Interviewer: What are we starting from? I have a nanobody and its target, a Tat pathway signal protein from Mesorhizobium, possibly just one domain of it.

Target: MADSDNNTTLPFVTRRKVLAGTAIAMAATQATSFARSDLEGDDAIDPAVSVWRRWQAAWEETEQLCNQQQRLERVLIETVGFPCTTVKLSDGESVTVHSLGALQELLRVRPANTVARARAETEIVAHQARWDAAGREIGYSTSLLTECEAAERAQALLELLSQVPATSLAGIAAKLDAVLREGEYSLHDGESPWPQIRSALDDIARIREQKVTS

Starting nanobody: QVQLVESGGGLVQAGGSLRLSCAASGRTSSIYTMGWFRQAPGKERESVAAIRPSPGRKHYADSVKGRFTISRDNSKNTVYLQMNSLKPEDTAVYYCAAGVGGFAGFRYGSDYWGQGTQVTVSS

Designer: The nanobody has no well-defined position on the target at the outset. Every structure and outcome here is computed by a prediction model, not measured. Residues are numbered sequentially along each chain, not by an antibody scheme, and all swaps are in the binder.

Interviewer: Are P55S in CDR2, plus Y108R and D111N in CDR3, likely to hurt the interaction?

Designer: Yes, they are predicted to hurt it. This candidate also fails to settle, so no contacts explain why. We keep the start.

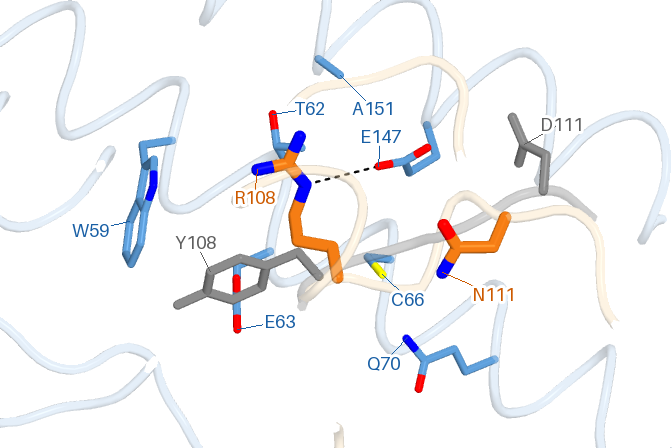
Y108R and D111N near target W59, E63 and E147, with the old binder laid onto the new pose (old side chains gray, new ones orange, target residues blue). Dashes in these pictures mark polar contacts in a single prediction; only those that persist from model to model count as bonds in the text.

Interviewer: Is binding lost with M34I in CDR1, P55S and R107V?

Designer: No, predicted binding is gained, and this becomes the working design. S55 grazes target T62, E147 and A151, V107 brushes target I24, and I34 makes no lasting contact. Such light touches hardly explain the gain.

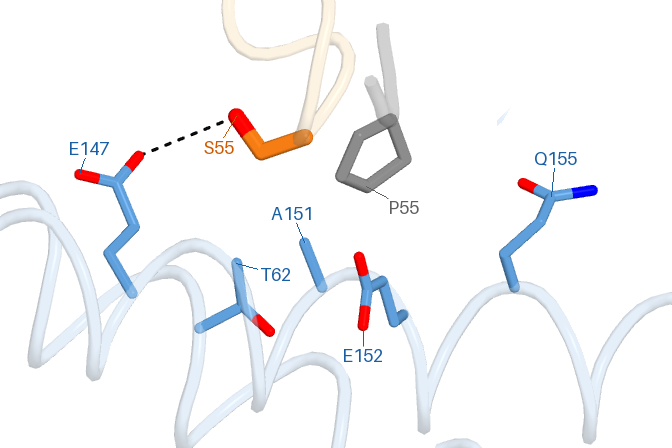
P55S near target T62, E147 and A151.

Interviewer: Binder A104 hydrogen-bonds through its backbone to target E73, while Y108 rests on target I77 and F82 and bonds to H98. Would A104E with Y108R be an upgrade?

Designer: Yes, a predicted upgrade, and both carry forward. In a shifted pose, E104 keeps the backbone bond, lies against target E73, R74 and I77, and forms a salt bridge with R74. R108 rests on target I77. The new charge pair plausibly helps, though neither swap is isolated.

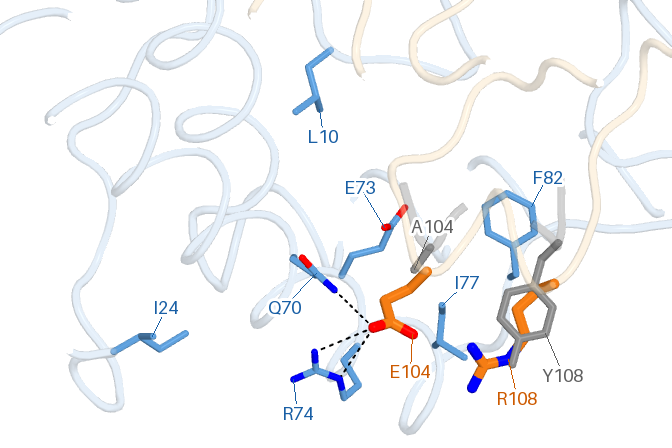
A104E and Y108R near target E73, R74, I77 and F82.

Interviewer: Binder K58 pairs with target E184, V100 grazes target H98, and E104 has that bridge. Do K58R, V100T and E104R improve binding, or are they a liability?

Designer: They are a large predicted liability, leaving no reliable pose. Arginine at 104 would face target R74, so repulsion may contribute.

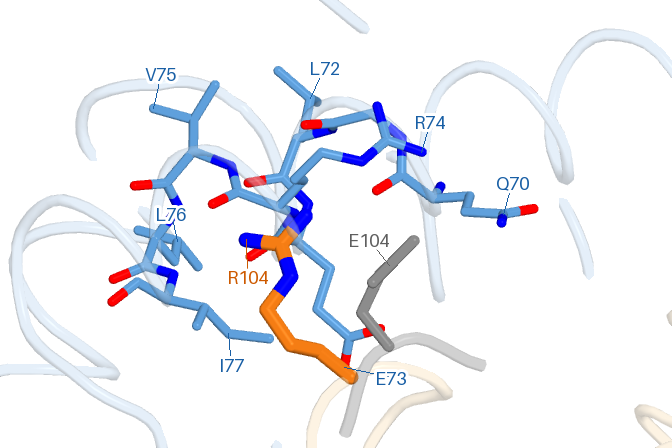
E104R laid onto the earlier pose, near target E73, R74 and I77.

Interviewer: Binder S55 hydrogen-bonds to target E147, and F103 contacts target Q70 and E73. Does a candidate with S55Y and F103H retain, exceed or fall short of the working design's binding?

Designer: It falls far short in the model and has no clear placement. Crowding at 55 or a more polar ring at 103 could be responsible.

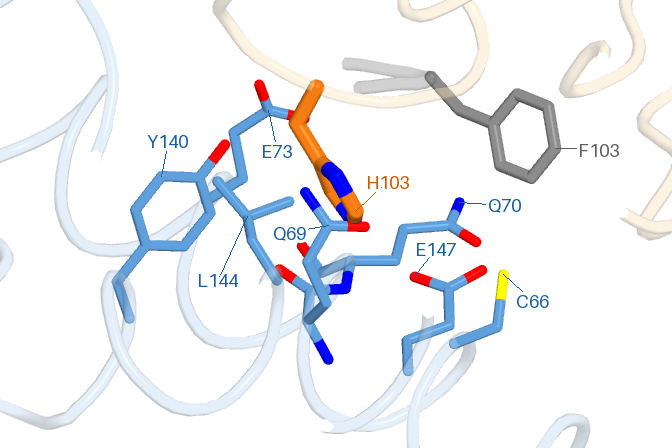
F103H laid onto the earlier pose, near target Q69, Q70 and E73.

Interviewer: Next to binder E104 and its bridge, G105 skims target E73, I77 and F82. Binder D111 hydrogen-bonds to target H98 and S99. Are E104A, G105Y and D111L likely to hurt?

Designer: Yes, predicted binding suffers badly. Y105 reaches target F82 and W131, but the pose shifts, L111 loses contact, and the bridges to target R74 and E184 disappear. The added packing apparently cannot replace those polar contacts.

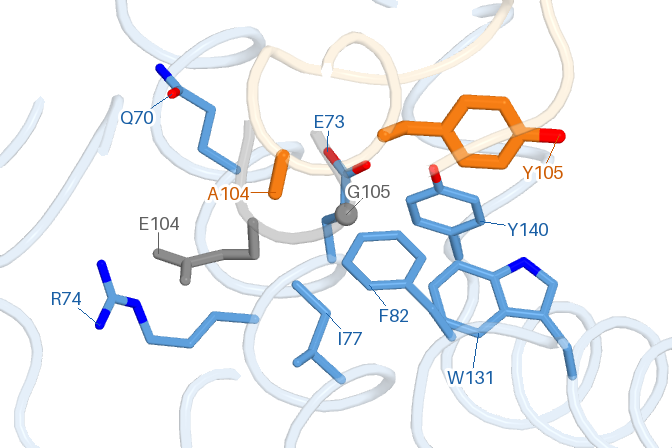
E104A and G105Y near target E73, R74, F82 and W131.

Interviewer: Binder S30 has no regular partner, R57 pairs with target E63 and touches C66, and E104 pairs with target R74. Is binding lost with S30L, R57H and E104P?

Designer: Yes, modelled binding declines sharply, and the pose becomes uncertain. Two salt bridges are probably forfeited, and proline may distort CDR3.

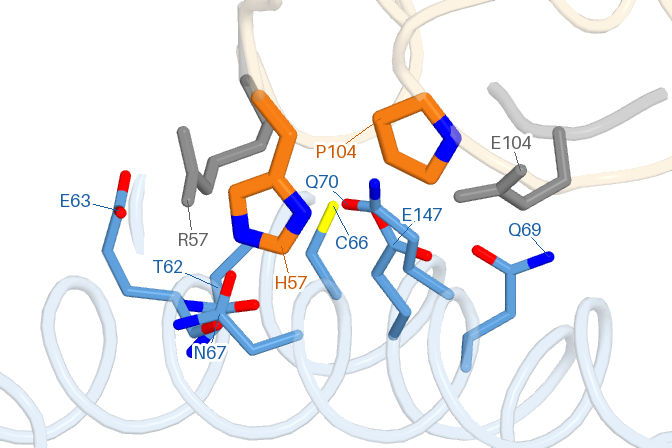
R57H and E104P laid onto the earlier pose, near target E63, C66 and Q70.

Interviewer: Binder R52 touches target C66, bonds to Q69 and pairs with E147. Suppose we combine R52S with E104Y and G105A, both beside target E73. Is that an upgrade?

Designer: No, a steep predicted downgrade, without a dependable pose. Removing charged anchors from both loops is a likely cause.

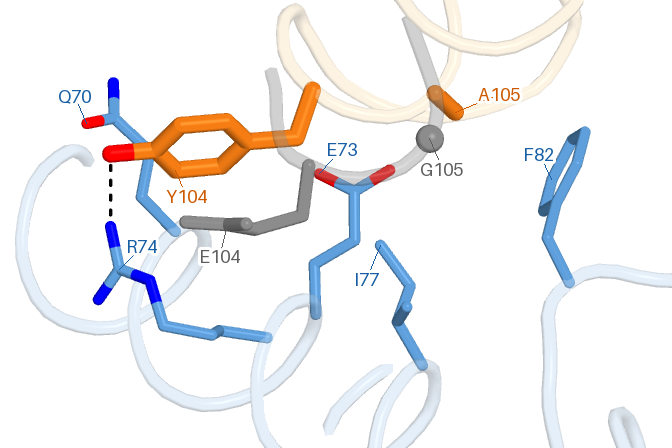
E104Y and G105A near target E73, R74 and I77.

Interviewer: R57V and D111H replace the partners of target E63 and of the target's H98–S99 loop. Improvement or liability?

Designer: A serious liability in the prediction. The binder finds no definite seat, perhaps because valine cannot pair with an acid and histidine fits that loop poorly.

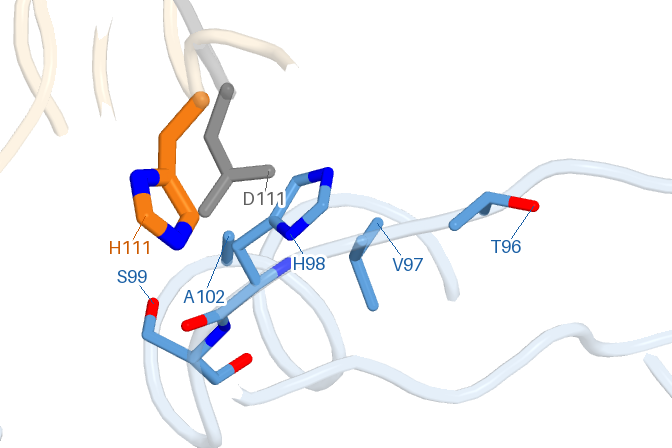
D111H laid onto the earlier pose, near target V97, H98 and S99.

Interviewer: Binder S54 grazes target C148 and A151, S110 brushes target H98, and D111 bonds to that same loop. With S54K, S110A and D111N, do we match, exceed or fall short of the working design?

Designer: We exceed its predicted binding, and all three carry forward. K54 lies against target C148 and forms a salt bridge with E152. The pose shifts, adding contacts from binder Y32, R52 and R57 to target C148, Q70 and M26, respectively. A110 and N111 largely release the target loop, so the gains elsewhere seem to outweigh that loss.

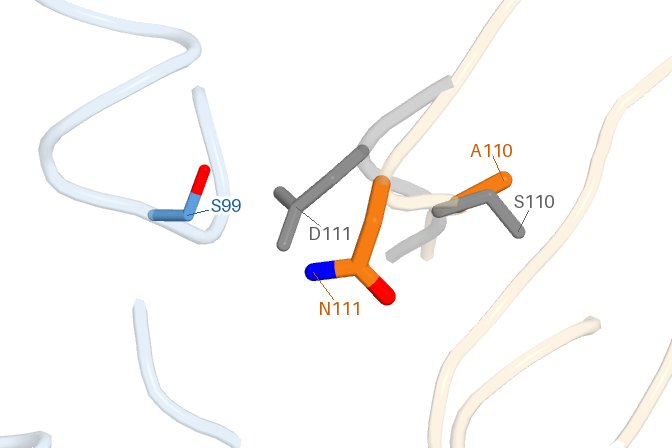
D111N and S110A near target S99, with the old binder laid onto the new pose.

Interviewer: Binder S55 now skims target T62, C66, E147 and A151, while E104 bonds to the backbone of target I24 besides bridging to R74. Are S55G and E104A likely to hurt?

Designer: Yes, heavily, by the prediction. A104 still touches target E73, but alanine can make neither side-chain bond. That may let the binder slip, since Y32 and R52 also lose contacts, though a more flexible CDR2 could contribute.

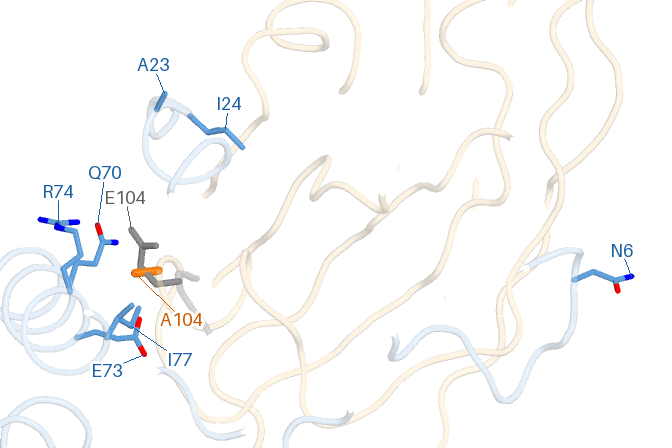
E104A near target I24, E73 and R74.

Interviewer: Binder R52 holds target C66, Q69, Q70 and E147, K54 pairs with target E152, and G105's backbone bonds to target E73. Is binding lost with R52K, K54L and G105M?

Designer: Yes, computed binding declines. K52 keeps the bridge to target E147 but misses Q70, and L54 cannot form a bridge. M105 reaches target F82 and W131, yet binder F103 and E104 each lose a hydrogen bond. Polar contacts again appear worth more than added bulk.

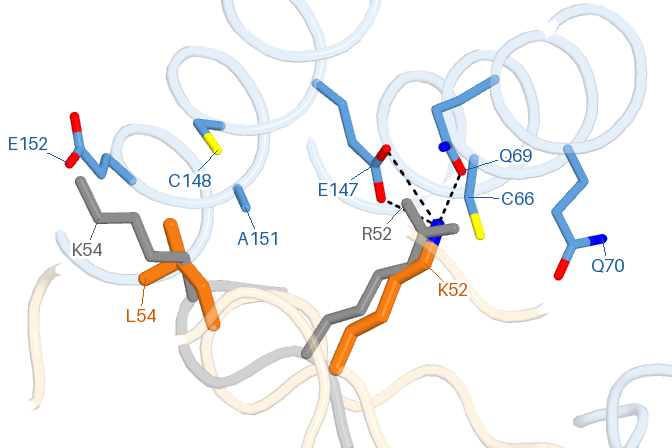
R52K and K54L near target Q69, Q70, E147 and E152.

Interviewer: Binder G102 also bonds to target E73 through its backbone. Would G102S be an upgrade alongside R52I, which replaces target E147's partner?

Designer: No, a large predicted downgrade. S102 adds a bond to target Q69, but I52 only grazes target C66 and E147, and binder K58 loses its bridge. Isoleucine probably lacks the reach and charge to anchor CDR2.

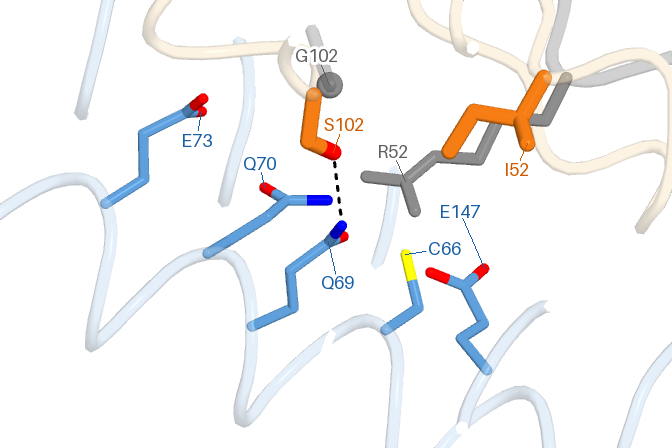
R52I and G102S near target C66, Q69, E73 and E147.

Interviewer: K54I, S55D and G105L alter the bridge to target E152, a light touch near E147 and a neighbor of E73. Do they help, or are they a liability?

Designer: They are a major modelled liability. I54 rests on target A151 and E152, and L105 on target I77, F82 and W131, but binder R52 loses its bonds to target Q69 and Q70. Making CDR2 more negative likely suits this acidic surface poorly.

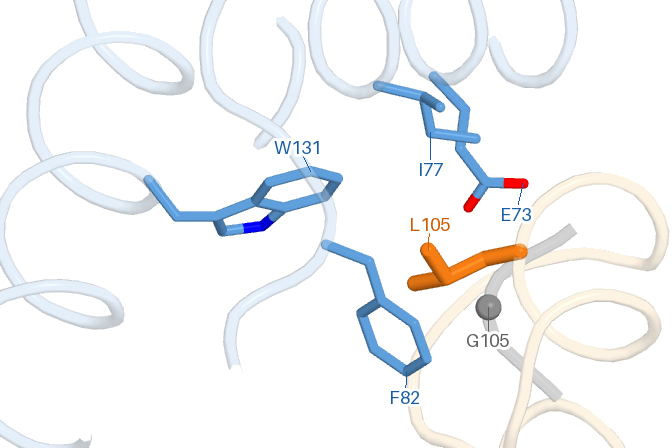
G105L near target E73, I77, F82 and W131.

Interviewer: Binder S55 and G56 brush target E147 and E184, respectively, and E104 links target I24 and R74. How does a candidate with S55Y, G56D and E104I compare with the working design?

Designer: Its predicted binding falls far short. Y55 bonds to target E147 and I104 lies along the target helix, but D56 finds no partner, the bridge to target R74 is gone, and binder R52 loses contacts. Packing alone seems insufficient at 104.

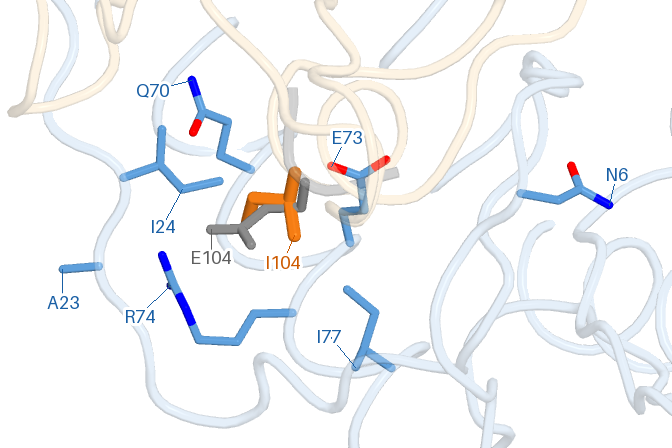
E104I near target I24, Q70, R74 and I77.

Interviewer: Binder F103 nestles against target I24, M26 and Q70, G101 skims target E73 and Y140, and S55 touches only lightly. Are S55T, G101P and F103M likely to hurt?

Designer: Yes, expected binding drops greatly, and no convincing pose remains. Proline may bend the loop away from target E73, or methionine may fill the ring's space poorly.

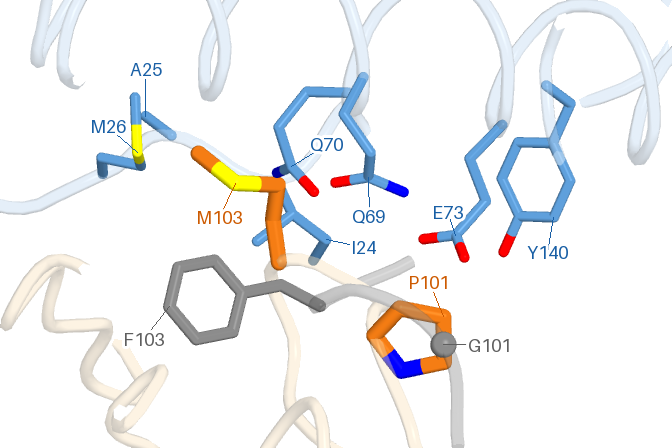
F103M and G101P laid onto the earlier pose, near target I24, M26, Q70 and E73.

Interviewer: Which design comes out best overall?

Designer: The one carrying M34I, S54K, P55S, A104E, R107V, Y108R, S110A and D111N. Its interface is confidently modelled, and its predicted binding is far better than the start's.

Final nanobody: QVQLVESGGGLVQAGGSLRLSCAASGRTSSIYTIGWFRQAPGKERESVAAIRPKSGRKHYADSVKGRFTISRDNSKNTVYLQMNSLKPEDTAVYYCAAGVGGFEGFVRGANYWGQGTQVTVSS

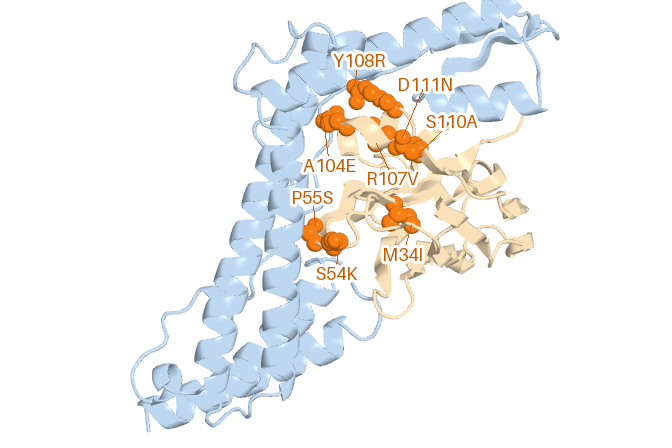
The final complex, with the target pale blue, the binder pale orange and side chains that differ from the start as orange spheres.

Interviewer: So what does this target want from a binder?

Designer: The predictions favor long, positive side chains facing its acids. Binder R52, K54 and K58 in CDR2 and framework R72 pair with target E147, E152, E184 and E182, respectively, while binder R57 lies against target W59 and E63.

In CDR3, they favor glutamate at 104 for target R74, phenylalanine at 103 against target I24, M26 and Q70, and flanking glycines, with the backbone of 102 to 105 bonding to target E73. Binder Y32 adds packing against target L144 and C148, and R108 against target I77 and F82.

They disfavor removing the charges at 52 and 104, enlarging 105, replacing serine at 55 or putting proline into that CDR3 stretch. Because the swaps come in groups, each preference remains an inference.